# Designing a minibinder against a DNA repair methyltransferase

The target is methylated-DNA--[protein]-cysteine S-methyltransferase from Acetobacteraceae, an enzyme that repairs alkylated DNA.

Target sequence: MTLSLTEEEVPTPLGGLILVTDGEGALRAAEWADGRERLSRLLARQYATESYTLSARRVAAPVRKALASYFEGDTAALRDVKLSTGGTPFQRRVWDALRDIPAGETLSYGALGLRIGLAGHARAIGHANAANPINIVVPCHRLVGSAGHLTGYAGGIERKRWLLAHEGAAIRR

The target site spans strand and loop residues from E8 to G16, the loop residue R58, a mostly helical stretch from A68 to G73, and the helical residues W162 and H166.

The binder has 70 residues and two helices, and it begins without a reliably predicted binding position.

Starting sequence: SRSNRLIMALWRLYMALRRMARDYERRARRSRRRGGRDSAETRRLRAIARRLRSAYEAVRRIIRRLLAEQ

The two are predicted to dock like this:
Amino acid sequence: MTLSLTEEEVPTPLGGLILVTDGEGALRAAEWADGRERLSRLLARQYATESYTLSARRVAAPVRKALASYFEGDTAALRDVKLSTGGTPFQRRVWDALRDIPAGETLSYGALGLRIGLAGHARAIGHANAANPINIVVPCHRLVGSAGHLTGYAGGIERKRWLLAHEGAAIRR
Amino acid sequence: SRSNRLIMALWRLYMALRRMARDYERRARRSRRRGGRDSAETRRLRAIARRLRSAYEAVRRIIRRLLAEQ
């Protein structure tokens, strides 16, 4: 069966965000417009064993509305966005755990590992975090280094700082 | 697109105005606590905050209209 995907770029205060949804309206990817090559690589890796089409069309209204509400200050608006990811069981476990970090809070990579029974796997958790296909909605930006230092973020450190400040999180310089 | 660039600029304006409104609200609360009553300074700070709120709500309506037209 061929997976029918739709993509649309929506404007945000941080630049264009490319949204990818499936035929059931589930969000499959969210990637910054200046990161299109990363988006292509993520889709190819996560759906390598599947046939899919990608059409430029308007994505589902609930996703667009939830993002607008998030940027207007309702930082909990993304909690119930319907999503579906590819990726390995390990990656999905990490991404699911990320969604449980509330806006305004952060965790270290090690602390997330402890929470989900993967102590000593901080490096692997970091790799899974970097492979997150759904920016903002799966809140990879809420994972930070020890002592609260901002570490890498695929969308750029300035975007990570902005998102954390928007959510009211305490961050280190 | 040109439409997307306009919407992104309006988002930035919205955020700036809202940030200013919140700052004036904080300053008004501080002024009230220190004065112990409704001073002219407190009333002025509140009036500025209200005007800023009216402005960013107007910007928000424009953003929502433009997003709906896409």
């Amino acid at each position: 069966m061929t997976l029918s995907l739709t993509e649309e770029e929506v404007p945000t205060p941080l630049g264009g965000l490319i949204l990818v949804t499936d035929g059931e309206g589930a969000l499959r990817a969210a990637e910054w417009a200046d990161g299109r090559e990363r988006l292509s690589r993520l889709l190819a890796r996560q759906y390598a064993t599947e046939s899919y089409t990608l059409s430029a069309r308007r994505v589902a209204a609930p996703v667009r509305k939830a993002l607008a509400s998030y940027f207007e200050g309702d930082t909990a608006a993304l909690r119930d966005v319907k999503l579906s990811t590819g990726g390995t069981p390990f990656q999905r476990r990490v991404w699911d755990a990320l969604r449980d970090i509330p806006a305004g809070e952060t965790l270290s990579y090690g602390a997330l590992g402890l929470r989900i029974g993967l102590a000593g796997h901080a490096r692997a958790i970091g790799h899974a975090n970097a492979a997150n296909p759904i920016n903002i909605v799966v809140p990879c930006h809420r994972l930070v280094g020890s002592a609260g230092h901002l570490t890498g973020y695929a969308g750029g450190i300035e975007r990570k700082r902005w998102l954390l400040a928007h959510e009211g999180a305490a961050i280190r310089r | 697109s040109r439409s997307n660039r306009l919407i992104m600029a309006l988002w930035r304006l919205y955020m700036a105005l809202r940030r200013m409104a919140r700052d004036y609200e904080r300053r008004a609360r501080r002024s009230r606590r220190r004065g112990g009553r409704d001073s002219a300074e407190t009333r002025r700070l509140r009036a500025i905050a209200r005007r800023l709120r009216s402005a960013y709500e107007a910007v928000r309506r424009i953003i929502r209209r433009l997003l709906a037209e896409q």

All structures and outcomes here are computed, so experiments might tell a different story. Each round mutates the running best, initially the starting design, and is compared with it.

## Round 1: N4Y

What does tyrosine do in place of asparagine early in the binder's first helix?

Result: Predicted binding is essentially unchanged, and the mutation is not kept. Y4 lies against target E9, V10 and P11 and hydrogen-bonds to E9, but these contacts bring no clear gain.

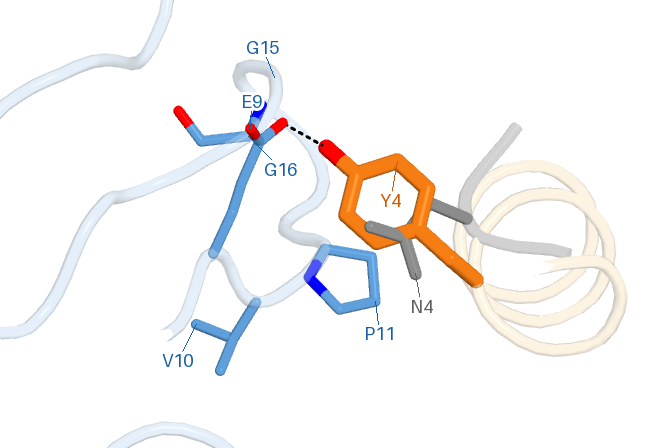
N4Y near target E9, V10 and P11, with the old side chain gray, the new one orange and target residues blue. Each close-up shows one of several predicted models, with close polar atoms joined by dashes; the discussion ignores those that don't recur across predictions.

## Round 2: I7L/R12L/R64Y

How does the binder fare with two new leucines in helix 1 and a tyrosine in helix 2?

Result: The modelled interaction gets weaker, so the starting design stays. Two positive charges are removed, but neither design docks reliably enough for contacts to explain the decline.

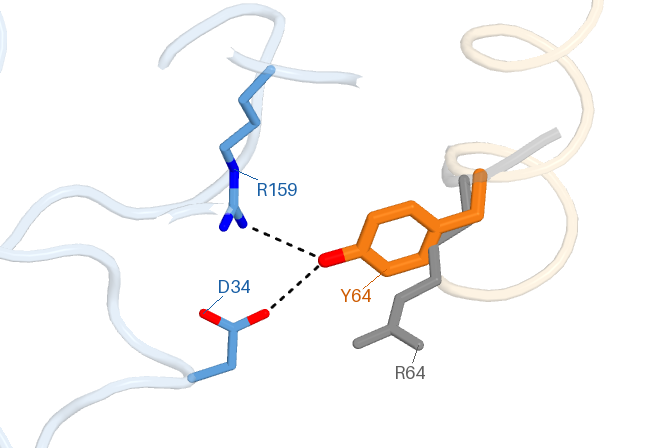
R64Y near target D34 and R159, with the old binder laid onto the new pose.

## Round 3: I7L/Y14H/R64H

What if I7L comes with histidines in both helices?

Result: This variant is a poorer predicted binder and is dropped. Its placement is uncertain too, and no single mutation can be blamed.

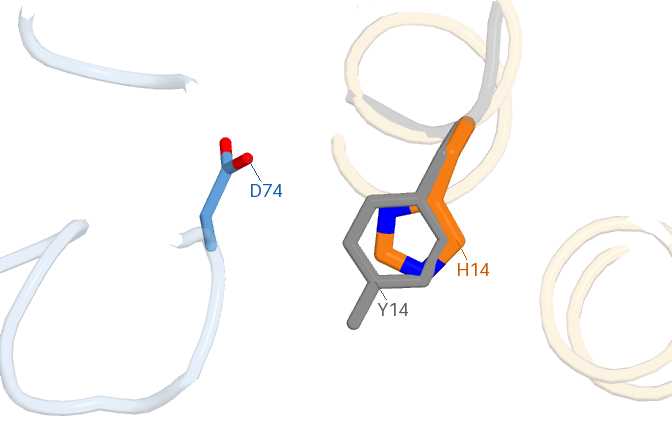
Y14H near target D74, with the old binder laid onto the new pose.

## Round 4: Q70R

What happens when the binder's last residue changes from glutamine to arginine?

Result: Q70R is predicted to boost binding and gives a new running best. The binder now has a defined position, with R70 forming a salt bridge to target E8. Binder R70 also hydrogen-bonds to the backbone of target E9 and, through its own backbone, to target R58. A long, positive side chain probably anchors the tail at this acidic strand in a way neutral glutamine cannot.

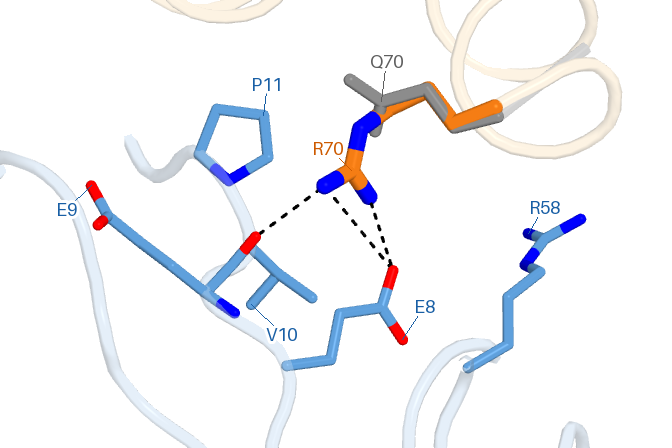
Q70R near target E8, E9 and R58.

## Round 5: N4L

How does leucine compare with asparagine at binder position 4?

Result: The modelled interaction gets much weaker, and the variant is discarded. N4 rests against target P11, whereas the leucine variant has no dependable placement. Leucine would normally suit a proline ring, so that contact does not explain the loss.

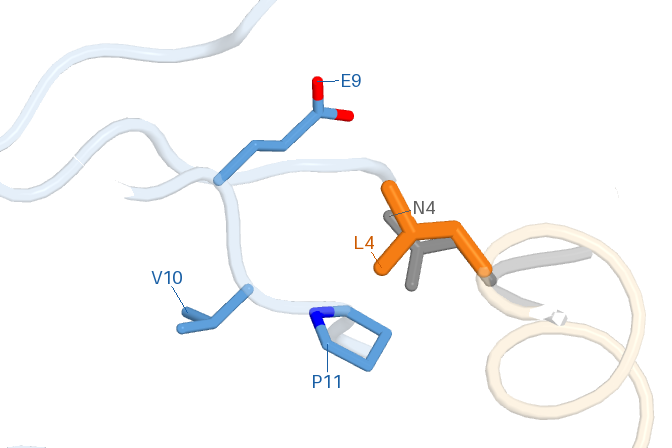
N4L near target E9, V10 and P11.

## Round 6: M8I

What follows from exchanging a flexible methionine in helix 1 for branched isoleucine?

Result: Predicted binding holds about level, and the running best stays. Both side chains touch target P11 and G15, suggesting that either hydrophobic shape fits. Binder R12 gains a hydrogen bond to the backbone of target P13, and binder R70 reaches target P11, without evident benefit.

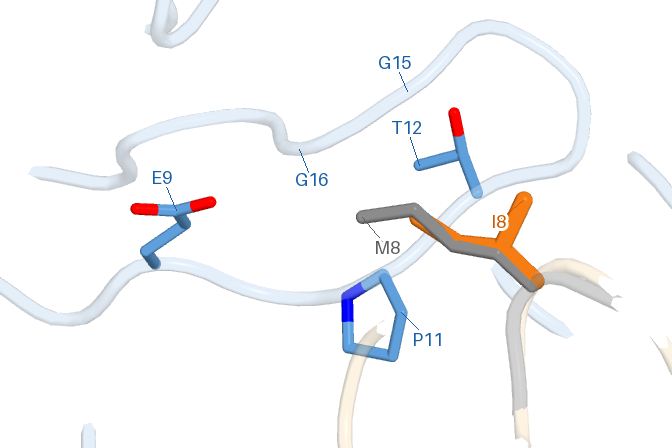
M8I near target P11 and G15.

## Round 7: Y14H

What is the effect of histidine alone at position 14 of helix 1?

Result: Y14H is predicted to diminish binding sharply and is rejected. Binder Y14 leans on target E72 and hydrogen-bonds to its backbone, while the variant cannot be placed reliably. Histidine is shorter and probably cannot reproduce the reach of tyrosine's hydroxyl.

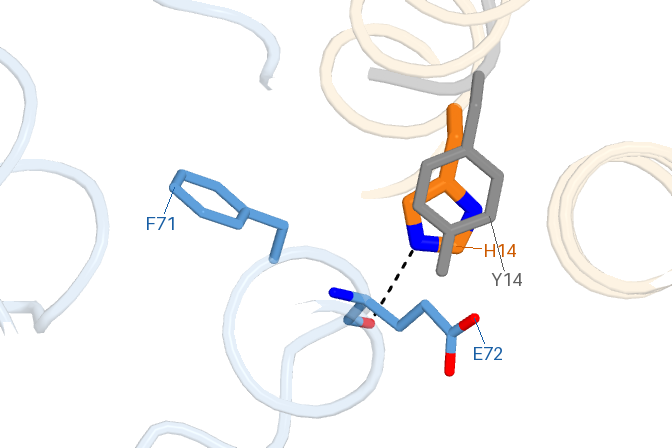
Y14H near target F71 and E72.

## Round 8: R64K/L67F/R70E

How do lysine, phenylalanine and glutamate fare near the binder's C-terminus?

Result: The variant is a far poorer predicted binder and is set aside. In the running best, binder R64 forms a salt bridge with target E72, binder L67 contacts target P11 and R58, and binder R70 pairs with target E8. The variant has no settled position. Repulsion between the new glutamate and target E8 is plausible, though the other mutations may contribute.

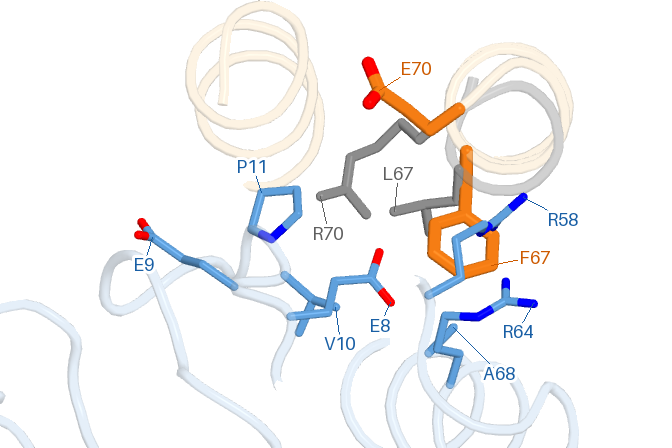
L67F and R70E near target E8, P11 and R58, with the variant laid onto the earlier design's pose.

## Round 9: N4L/L45N

What happens when N4L is paired with a polar substitution in helix 2?

Result: The modelled interaction weakens, leaving the running best in place. Binder N4 touches target P11, binder L45 has no lasting target contact, and the variant docks uncertainly. N4L alone already lowers predicted binding, so L45N's role is unclear.

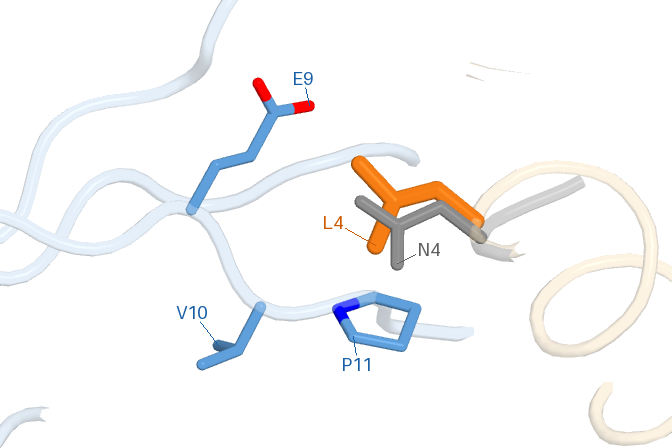
N4L near target E9, V10 and P11.

## Round 10: N4L/Y14H

How do these helix 1 mutations behave together?

Result: The pair is predicted to diminish binding greatly and is not kept. With no reliable placement, neither binder N4's contact with target P11 nor binder Y14's with target E72 has a clear replacement. The outcome agrees with each mutation's effect alone.

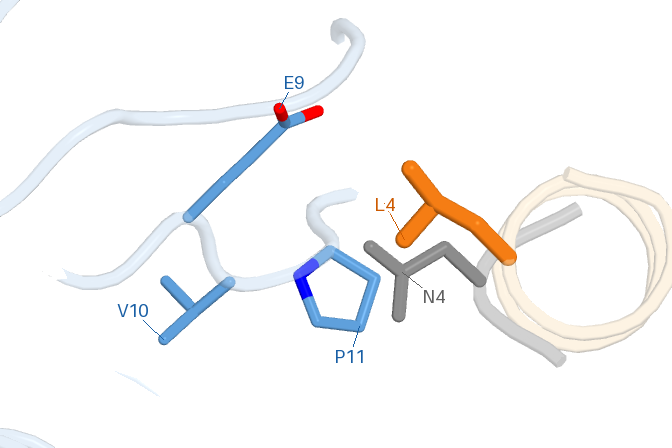
N4L near target E9, V10 and P11.

## Round 11: A9E

What does a negative charge do at position 9 of the binder's first helix?

Result: The modelled interaction is about as strong as before, and alanine stays. Neither side chain makes steady contact with the target, which probably explains the tolerance.

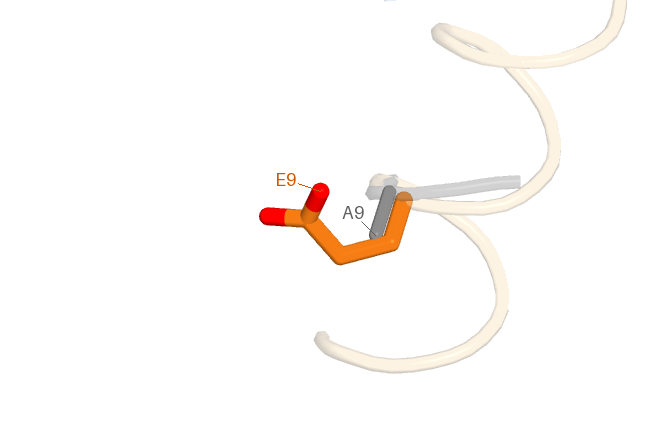
A9E, with no target residue close enough to be drawn.

## Round 12: W11M/R60F/R70E

What comes of methionine in helix 1, phenylalanine in helix 2 and glutamate at the tail?

Result: This is a much poorer predicted binder, so it is dropped. Binder W11 nestles among target T12, P13, A68, F71 and E72 and hydrogen-bonds to the P11 backbone. Binder R60 and R70 form salt bridges with target E72 and E8, respectively. The variant lacks a trustworthy position. Methionine has neither tryptophan's broad ring nor its side-chain NH, and both positive charges are gone, so any of these losses could matter.

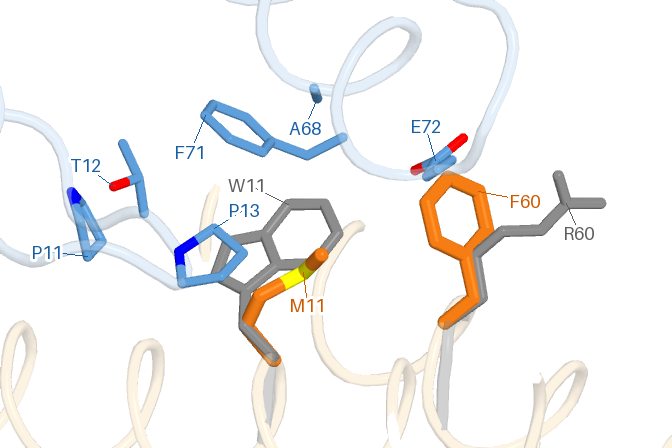
W11M and R60F near target P11, P13, F71 and E72, with the variant laid onto the earlier design's pose.

## Round 13: R12T/R70I

What if arginines in helix 1 and the tail become threonine and isoleucine?

Result: The modelled interaction gets weaker, and the running best stands. The variant's docking is uncertain. Binder R12 only grazes target P13, so losing binder R70's salt bridge to target E8 is the likelier cause, although this round does not separate the two.

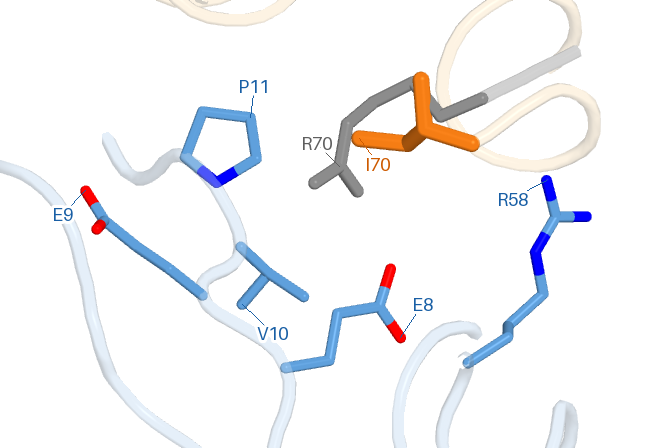
R70I near target E8, E9 and R58.

## Round 14: N4L/M8I/A68D

How do N4L and M8I fare alongside an aspartate late in helix 2?

Result: The combination is a better predicted binder and becomes the running best. Binder L4 covers target E9, V10 and P11, where N4 touched only P11. Binder I8 keeps methionine's contacts with target P11 and G15, and binder R12 gains a hydrogen bond to the target's P13 backbone. Binder D68, like the alanine before it, hydrogen-bonds through its backbone to target R58.

Alone, N4L sharply lowers predicted binding and M8I is neutral, while A68D is untested by itself. The gain therefore belongs to the set, and leucine's effect apparently depends on the surrounding sequence.

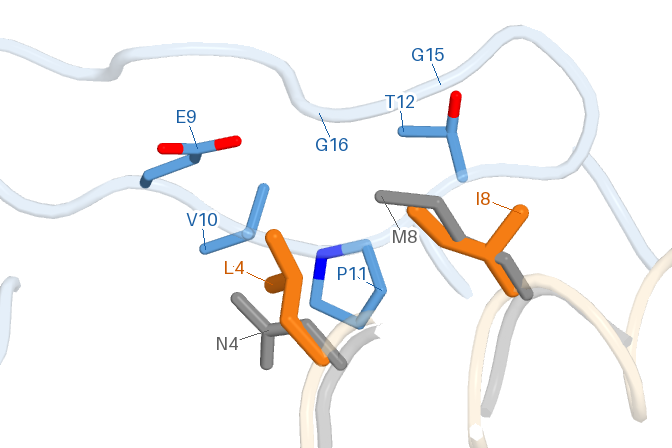
M8I and N4L near target E9, V10, P11 and G15.

## Round 15: L4F/M15Y/R60V

What do two aromatic side chains in helix 1 and a valine in helix 2 do?

Result: Together they are predicted to diminish binding, and the variant is discarded. Binder F4 adds target G16 to leucine's contacts. Binder M15 touches target P13, F71 and W162; Y15 instead touches P13, W162 and H166 and hydrogen-bonds to the F71 backbone. Binder V60 still meets target E72 but has no charge to complement it.

Elsewhere, binder W11 loses its hydrogen bond to target P11, and binder R64 loses contact with target A68 and S69. The bulky tyrosine may shift the helices, or the missing arginine may be responsible.

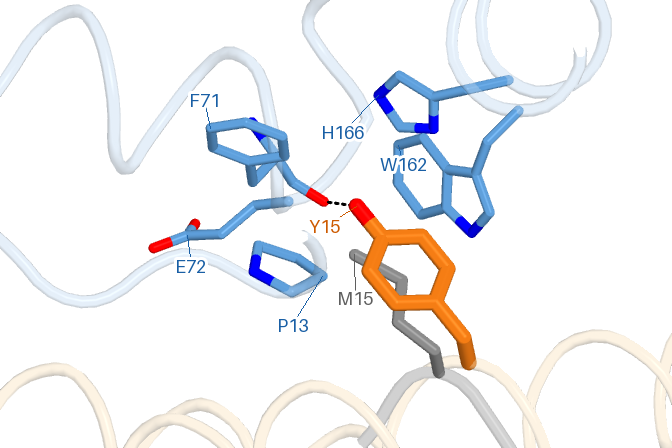
M15Y near target P13, F71, W162 and H166.

## Round 16: L4F/M15A

What happens when L4F comes with alanine at position 15?

Result: The modelled interaction gets stronger, and both mutations are carried forward. Binder F4 again spans target E9, V10, P11 and G16. Binder A15 gives up methionine's contacts with target P13 and F71 and only brushes W162, while binder R12 settles against target P13. Binder R64 loses its contact with target A68, and binder D68 its hydrogen bond to target R58.

A small residue at 15 may let helix 1 seat better, though neither mutation is tested alone. Since L4F appears in both rounds, the contrast with round 15 arises from position 15, position 60 or both.

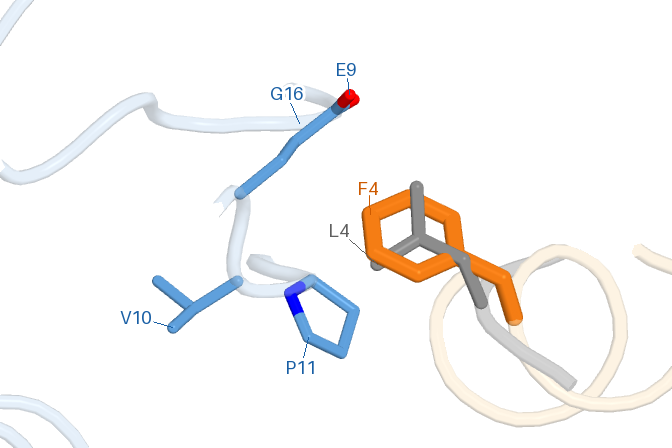
L4F near target E9, V10, P11 and G16.

## The overall best design

The best design carries N4F/M8I/M15A/A68D/Q70R. It is a far better predicted binder than the start, and its interface is modelled with confidence.

Final sequence: SRSFRLIIALWRLYAALRRMARDYERRARRSRRRGGRDSAETRRLRAIARRLRSAYEAVRRIIRRLLDER

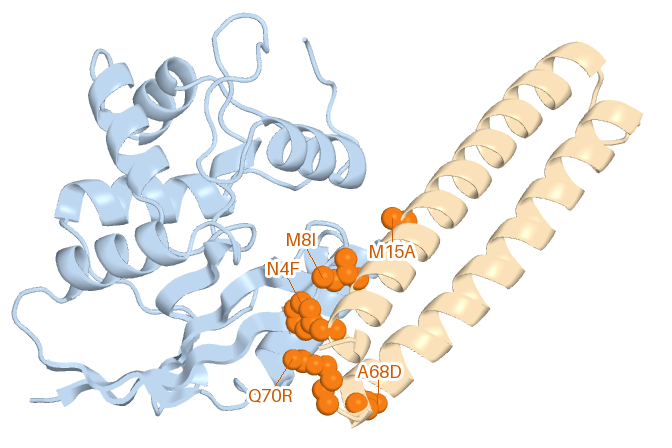
The whole final complex, with the target pale blue, the binder pale orange and side chains that differ from the start as orange spheres.

## What this target wants from a binder

The predictions favor hydrophobic cover around target P11, supplied by binder F4, I7, I8 and L67. Methionine serves about as well as isoleucine at 8, while leucine at 4 depends on context. Binder W11 fills the space between the target's P11–P13 stretch and its helix at A68–E72, with binder R12 hydrogen-bonding to the P13 backbone nearby.

Around the target's acidic residues, the models favor long polar side chains. Binder R70 pairs with target E8, and binder Y14 reaches the backbone of target E72. Both are supported by single mutations. Binder R60 and R64 also meet target E72, with R64 forming a salt bridge and hydrogen-bonding to target S69, but the evidence for them and for W11 comes from contacts and combined mutations.

The predictions argue against histidine at binder position 14 and, less directly, against glutamate or isoleucine at 70 or replacing W11, R60 or R64. At 15, they lean toward a small side chain over a bulky one, even though the larger residue touches more of the target.